Side-chain swaps in a minibinder against a mycobacterial cupin

The starting design is a 94-residue helical minibinder that lies across the β-strands of its target, a cupin from Mycobacteriaceae.

Target sequence: MTFFDIGQRGVDGVTKIEAANAYGQMADGRHGTFLRFTPGFVSPLHSHSADYAAVVIKGTMANYKPGETPIPLGPGGFWYQKGKQAHTTACVSETEGLIFLIQGVGFDAQIPPVTD

Starting design: QPEDYYKKRRENFEGMSDEQFEKLDKFFSKLAKDYKSSTDKTEFFKAFIKEFFKFVKNYPDFAKFFGVDPDDFDDFDFDDFDDFDFDFDDFGPF

In silico complex, binder last:
């Protein structure tokens, strides 16, 4: 299993997300995918076409809507993100963030967000 | 802290009972303990995937909530895990 750059950059233009498929295909259908985040990664405000669930394995992550106070989640913390909902994902630790993402359809990101 | 945090995490898991959410929370909390205490991270992640599919096989409602098919485990290639170093650390002993 090899991590690859998914082409997304943090708001600083330098930090990034890399992916490694554990099962299925990240771009198509049901999949489980490890995502690793550069320390300090803060996404642009974005959305996805479909829901996903995520669990933190390493580091500390936050996933939050506009106006919401970010809640840091360490290893074992998890969240559910609804599709077509604007949000920010951040790696708030000084070390690499690693999550396991679980999704019933292929992964995408929409910048700027596409909301219902 | 716990009630607001719990409500936020729970609000987005449509249709999950309090009992189901507690089982999920216990499973991932154990994962965090096992990760923290592990000495071979590659073997940890191989075990994690096995335990994840065992969990969804034992609790089919979670497979439904996550859009997971337990039979997808048959497509998993554990040899790719042997080729990948999950123990790497870019920061070293800082």
């Amino acid at each position: 299993m090899t991590f690859f750059d998914i082409g997304q950059r943090g708001v600083d233009g330098v930090t990034k997300i890399e992916a490694a498929n554990a099962y299925g295909q990240m771009a198509d259908g049901r999949h489980g995918t490890f995502l690793r985040f550069t320390p300090g990664f803060v996404s642009p405000l974005h959305s996805h076409s479909a829901d996903y669930a995520a669990v933190v394995i390493k580091g500390t992550m936050a996933n939050y809507k506009p106006g919401e106070t970010p809640i840091p989640l360490g290893p074992g913390g998890f969240w559910y993100q609804k599709g077509k909902q604007a949000h920010t994902t951040a790696c708030v630790s000084e070390t690499e963030g690693l999550i396991f993402l679980i999704q019933g359809v292929g992964f995408d990101a929409q910048i700027p967000p596409v909301t219902d | 802290q716990p009630e607001d945090y719990y409500k936020k995490r729970r609000e987005n898991f449509e249709g999950m009972s309090d009992e189901q959410f507690e089982k999920l929370d216990k499973f991932f909390s154990k994962l965090a303990k096992d990760y923290k205490s592990s000495t071979d991270k590659t073997e940890f992640f191989k075990a994690f995937i096995k335990e994840f599919f065992k969990f969804v096989k034992n609790y089919p409602d979670f497979a439904k909530f996550f859009g997971v098919d337990p039979d997808d485990f048959d497509d998993f290639d554990f040899d790719d895990f042997d080729d990948f170093d999950f123990d790497f650390d870019d920061f070293g002993p800082f």

The binder's first two helices and their connecting loop surround target Phe78. Its third helix covers a hydrophobic patch that includes target Phe34, Phe100 and Ile102, while binder Asp69 and Asp72 form salt bridges with target Arg30. All structures and binding changes here are computed, not measured in the lab. Each design is compared with the baseline, the best design so far.

1. What follows from F13L, D25L and F28Y? A large predicted loss. Binder Leu13 keeps target Tyr80 but gives up Phe78 and Trp79, which the broader ring reached. Binder Leu25 still meets target Phe78, and Tyr28 loses target Gly76. Thinner aromatic packing is a plausible cause, though no swap is isolated.

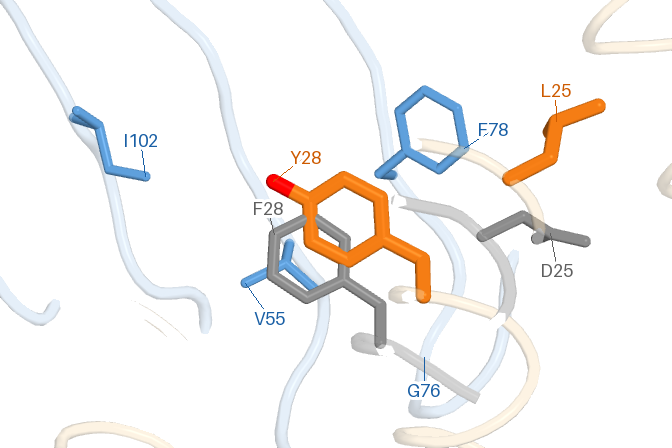
F28Y and D25L near target Val55, Gly76, Phe78 and Ile102, with old side chains gray, new ones orange and target residues blue. In every panel, a dashed line is a polar contact in that particular model; only those that persist from model to model count as bonds in the text.

2. How do L24Y and F88N fare? They are expected to hurt. Binder Tyr24, in helix 2, touches target Phe78 as leucine did. In the tail, binder Phe88 lay against target Arg36 and Glu96, whereas the smaller, polar Asn88 only grazes target Lys58. Either crowding in the helix or lost tail packing could be responsible.

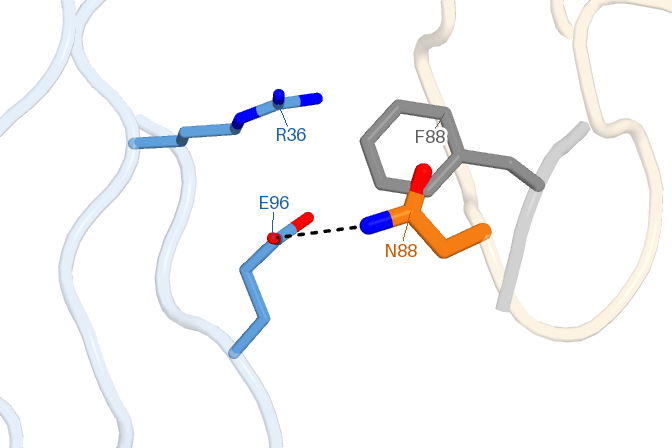
F88N with target Arg36 and Glu96.

3. What about F21W with G67Y? The pair brings a predicted loss. Binder Trp21 stays on target Phe78, and Tyr67 adds hydrogen bonds to target Asp51 and Tyr80, but binder Asp69 no longer leans on target Arg30. The loop may need glycine's flexibility, or tryptophan may fit poorly.

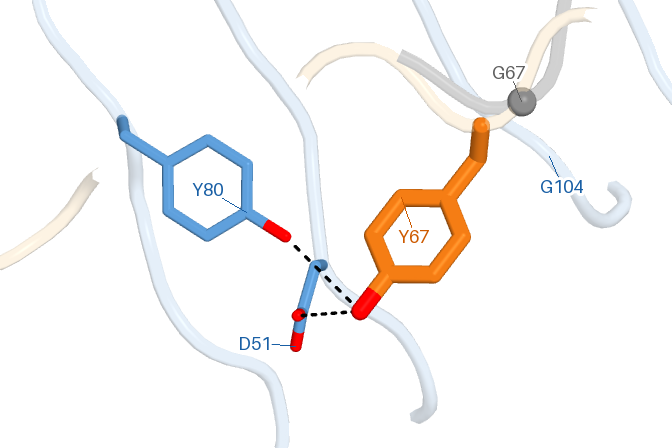
G67Y with target Asp51, Tyr80 and Gly104.

4. Do K8E, N12E and F52Y change anything? Predicted binding stays about level. Binder Glu12 hydrogen-bonds to the backbone of target Tyr80, and Tyr52 keeps its packing while adding a hydrogen bond to target Tyr23. Binder Glu8, however, leaves target Ile71 and sits near the like-charged Glu68. Repulsion may cancel the new bonds.

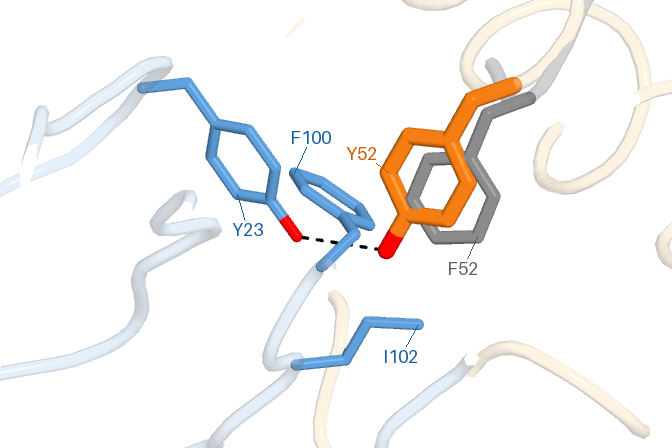
F52Y with target Tyr23, Phe100 and Ile102.

5. What does R9T do alone? It is expected to help, and becomes the baseline. In helix 1, binder Arg9 both touched target Phe78 and hydrogen-bonded to its backbone; Thr9 keeps only the packing. The contacts do not explain the gain, though a short side chain may settle more easily here than a long, charged one.

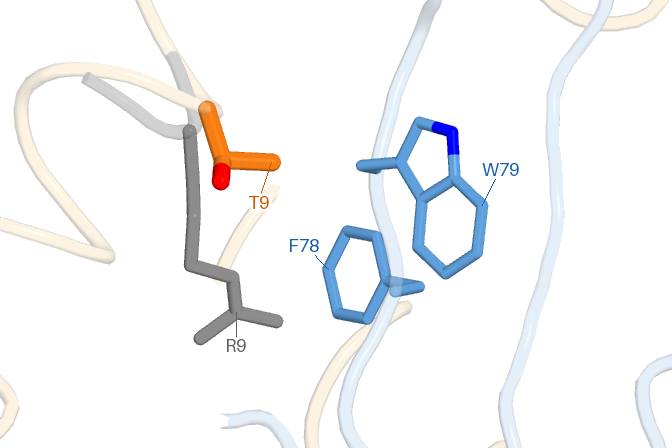
R9T with target Phe78 and Trp79.

6. And N12Q? The prediction hardly moves, so the baseline stands. Binder Gln12 touches target Tyr80 as asparagine did, and its extra length allows a hydrogen bond to that residue's backbone. Binder Lys8 gains a salt bridge with target Glu68, while Tyr5 loses target Ile71. These changes may roughly balance.

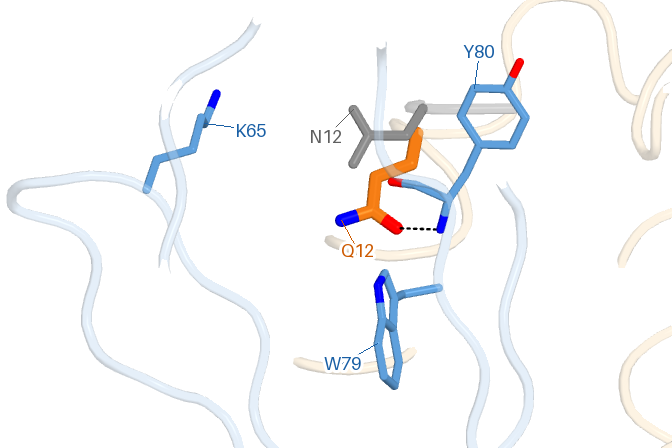
N12Q with target Lys65, Trp79 and Tyr80.

7. How does a design with F28K, F65I and F86Y compare? It shows a large predicted loss and cannot be placed reliably on the target. Binder Phe28 had rested on target Val55, Gly76 and Phe78, Phe65 had brushed target Tyr80, and Phe86 had covered target Met1 and Phe3. A charge in the hydrophobic site at 28 is the likeliest culprit.

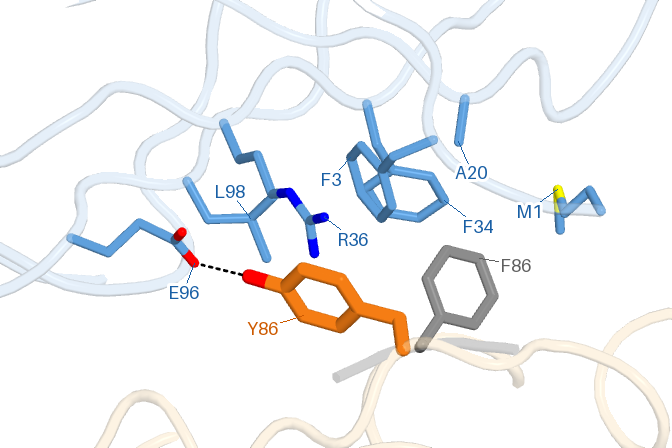
F86Y with target residues including Met1, Phe3 and Phe34.

8. What comes of K8V and V68I? They are expected to hurt badly, and the binder's placement becomes uncertain. In the baseline, binder Lys8 has no lasting target contact, and Val68 only skims target Tyr23, Arg30 and Ile102. Such light contacts do not account for the result.

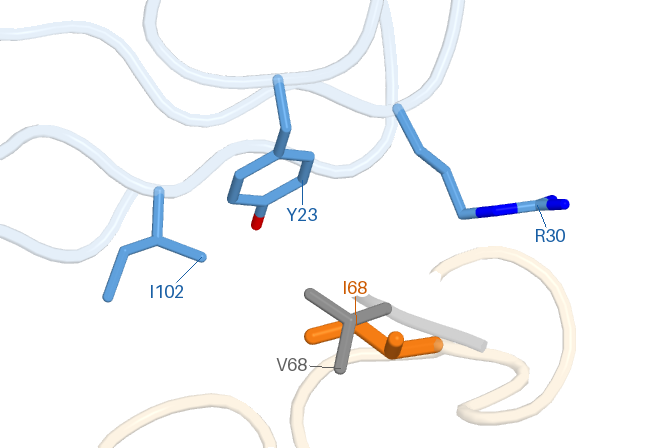
V68I, laid onto the earlier design's pose, with target Tyr23, Arg30 and Ile102.

9. What happens with D25A and F48A? A predicted gain, and both enter the baseline. Binder Ala25 still meets target Phe78, now without a charge beside the ring. In helix 3, binder Phe48 touched target Phe34, Ile57 and Phe100, while Ala48 scarcely reaches Phe34. The binder shifts, and its Asn12 hydrogen-bonds to the backbone of target Tyr80. Removing charge, bulk or both may allow better seating.

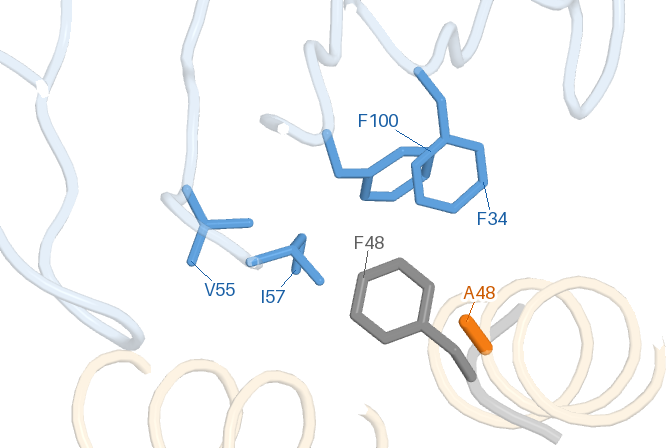
F48A with target Phe34, Val55, Ile57 and Phe100.

10. Where do N12V, Y35W and D72W lead? To a large predicted loss, with no trustworthy binding arrangement. Binder Val12 cannot make asparagine's side-chain hydrogen bond to target Tyr80, and Trp72 cannot form aspartate's salt bridge with target Arg30. Trp35 adds bulk where tyrosine lay against target Ile57, Lys58 and Leu98. Any of these could matter.

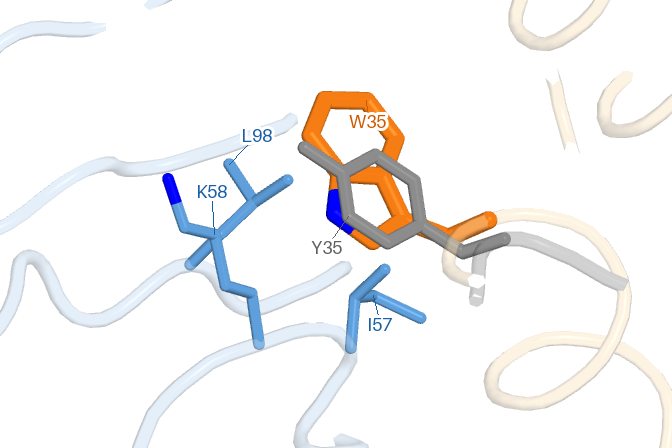
Y35W with target Ile57, Lys58 and Leu98.

11. How about A48H and F91Y? These are expected to hurt a great deal. Binder His48 finds no consistent partner where alanine brushed target Phe34, and the tail's Tyr91 leaves target Ala22 to graze Lys58 and Glu96. The binder shifts, and its Tyr35 loses target Leu98. A polar ring at 48 may suit this hydrophobic patch poorly.

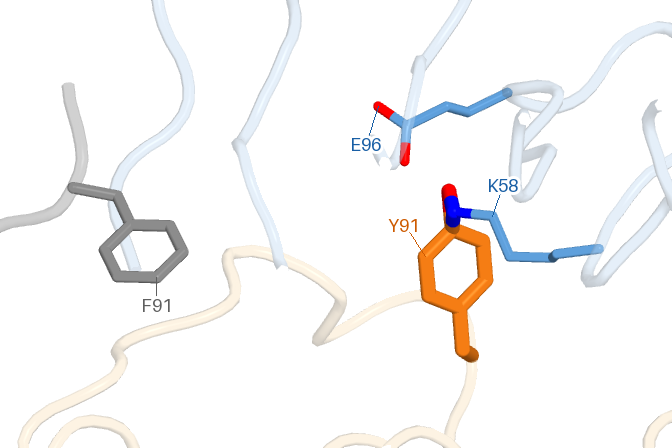
F91Y with target Lys58 and Glu96, the old binder laid onto the new pose.

12. What is the effect of F21L, Y35I and D89L? The predicted loss is large, and the pose is unreliable. The swaps remove binder rings from beside target Phe78 (position 21) and Ile57, Lys58 and Leu98 (position 35), along with the aspartate that hydrogen-bonded to target Thr2. Aliphatic side chains may not cover the same surface.

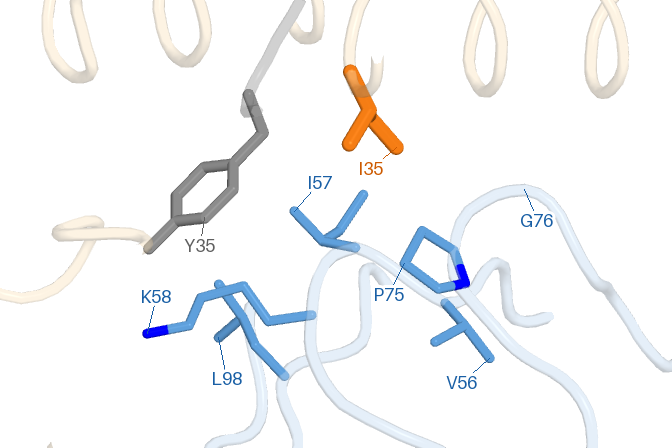
Y35I with target residues including Ile57, Lys58 and Leu98.

13. What if N12Q is paired with F45Y? The pair is expected to help and is carried forward. Binder Gln12 keeps the hydrogen bond to target Tyr80's backbone and now leans on Trp79. In helix 3, binder Tyr45 retains target Met1, Phe34 and Leu98 and also reaches Phe3. N12Q alone was neutral in design 6, which points toward F45Y, but the baseline has changed since then.

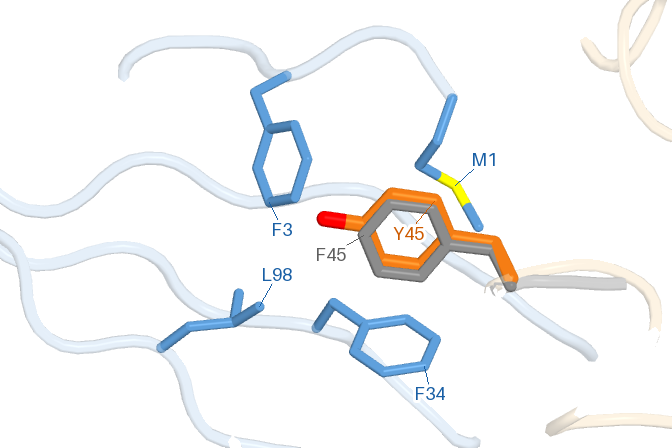
F45Y with target Met1, Phe3, Phe34 and Leu98.

14. What does F28K do by itself? It causes a large predicted loss. Binder Phe28 sat among target Val55, Phe78 and Ile102; with Lys28 the binder takes a different pose, and the lysine merely brushes target Tyr23. Burying a charge in that hydrophobic site is probably too costly, which could also explain design 7.

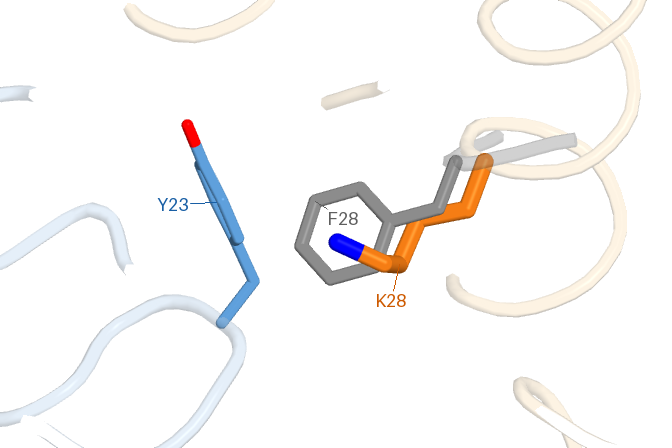
F28K with target Tyr23, the old binder laid onto the new pose.

15. How do F13H, Y45I and F53I compare? They are expected to hurt severely. Binder His13 keeps target Phe78, Trp79 and Tyr80 and adds a hydrogen bond to Tyr80's backbone, but binder Gln12 loses its own as the pose shifts. Binder Ile45 retains only target Phe34, and Ile53 lets go of target Tyr23. Reduced coverage by helix 3 may contribute.

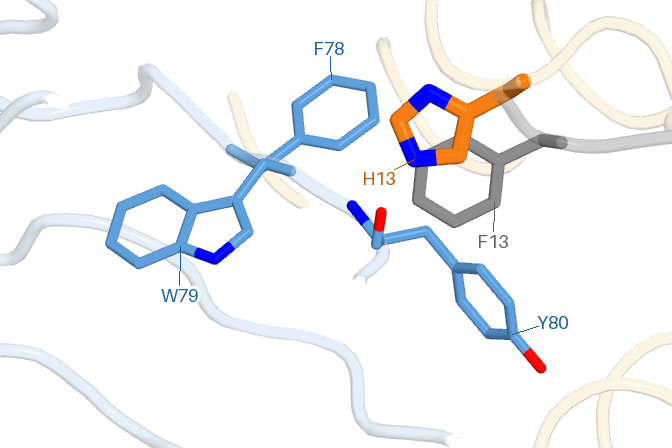
F13H with target Phe78, Trp79 and Tyr80.

16. What results from F28L, F76W and F84T? A predicted loss. Binder Leu28 holds target Val55 and Phe78 but falls short of Ile102, and binder Asp69 loses its salt bridge with target Arg30. Binder Trp76 and Thr84, at positions previously without stable contacts, meet target Tyr23 and Asn21 respectively. Those additions apparently do not compensate.

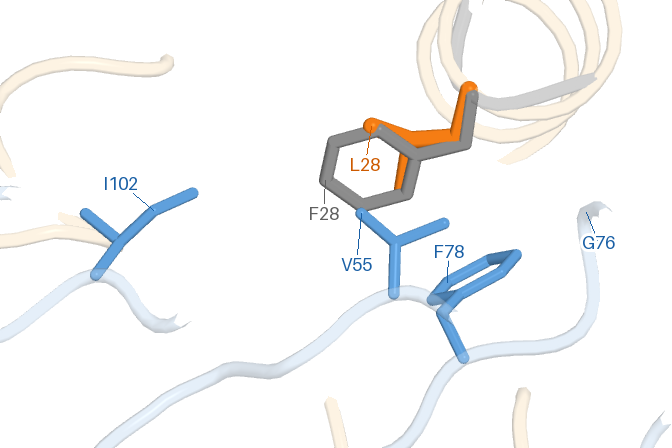
F28L with target Val55, Gly76, Phe78 and Ile102.

17. Do L31I and F86Y make a difference? Little change is expected, and neither is kept. In helix 2, binder Ile31 loosens leucine's contact with target Ile57. In the tail, Tyr86 hydrogen-bonds to target Asn21, where phenylalanine had no regular partner. The effects may offset each other.

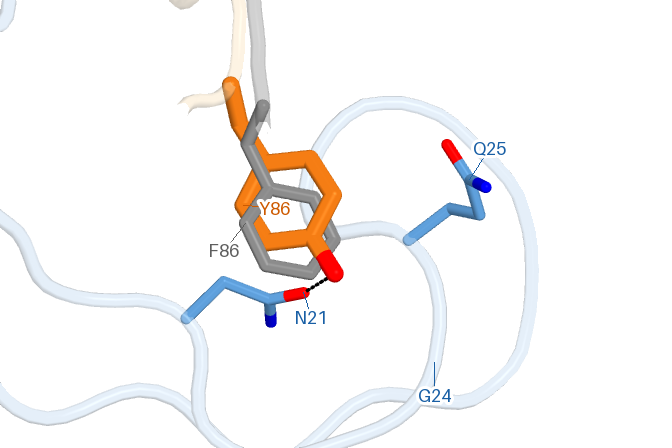
F86Y with target Asn21, Gly24 and Gln25.

18. What do T42E, K54L and F66L bring? A predicted gain, making this the baseline. Binder Thr42 only grazed target Met1, while the longer Glu42 hydrogen-bonds to its backbone. Binder Leu66 keeps target Ile102 but loses Ala53, and position 54 stays clear of the target. The hydrogen bond may help, as may leucine's effect on helix 3, but no swap is isolated.

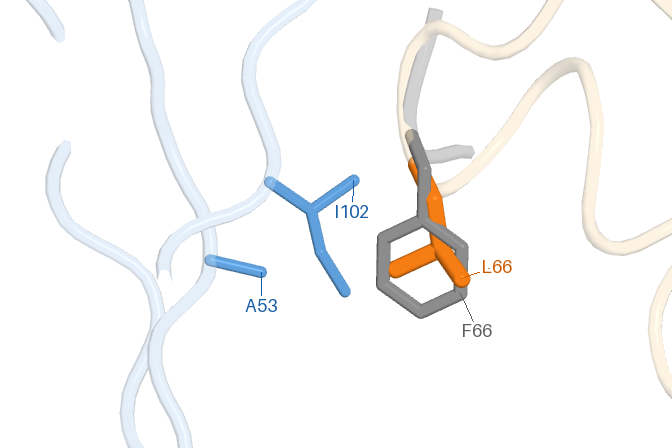
F66L with target Ala53 and Ile102.

19. What about E14L and L24F? They are expected to hurt. Binder Leu14, in the first loop, gives up glutamate's salt bridge with target Lys82 and gains no partner. Binder Phe24 meets target Phe78 as leucine did. The missing charge pair is one explanation; crowding is another, since design 2 also put a ring at 24 and showed a predicted loss.

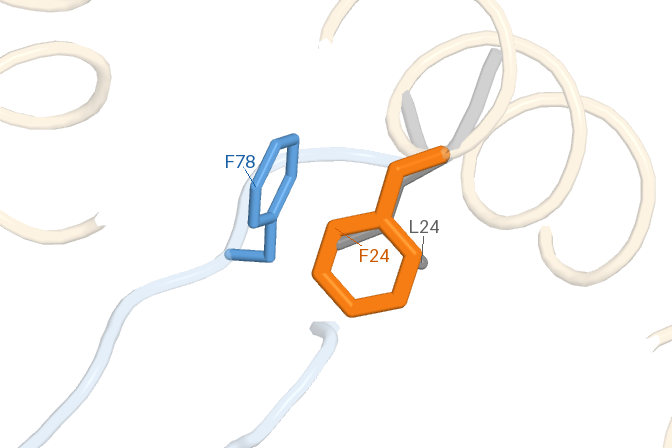
L24F with target Phe78.

The best design overall is design 18, which carries R9T, N12Q, D25A, T42E, F45Y, F48A, K54L and F66L. It is a large predicted gain over the start, and its interface is modelled with confidence.

Final design: QPEDYYKKTREQFEGMSDEQFEKLAKFFSKLAKDYKSSTDKEEFYKAAIKEFFLFVKNYPDFAKFLGVDPDDFDDFDFDDFDDFDFDFDDFGPF

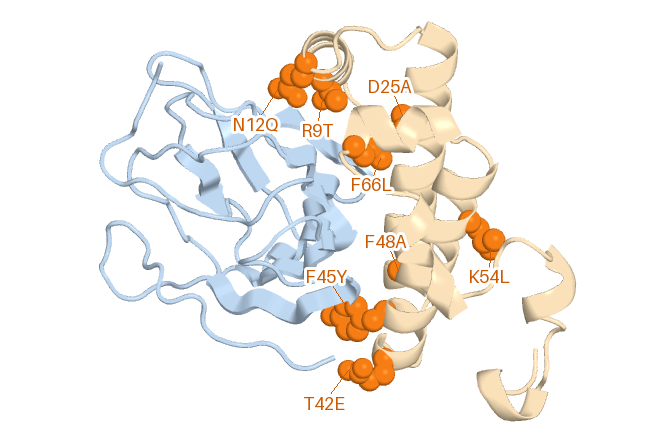
The whole final complex, with the target pale blue, the binder pale orange and side chains that differ from the start as orange spheres.

What does this target want from a binder? The predictions favor an uncharged, largely hydrophobic cradle around target Phe78: rings at binder positions 13, 21 and 28, leucine at 24, and short side chains at 9 and 25. Phe28 also reaches target Val55 and Ile102. Along the neighboring strands, they favor binder Tyr35 against target Ile57, Tyr45 against target Phe34, Phe52 and Phe53 against target Tyr23, and a small residue at 48.

At the rim, the favored design matches polar partners. Binder Gln12 and Glu42 hydrogen-bond to the target backbone at Tyr80 and Met1. Binder Lys8 pairs with target Glu68, Glu14 with target Lys82, and Asp69 and Asp72 with target Arg30.

The clearest thing to avoid is lysine at binder position 28. With less certainty, because those swaps came in groups, the predictions also disfavor larger rings at 21 and 35, any ring at 24, aliphatic replacements for the interface aromatics, and hydrophobic replacements for the charged rim residues.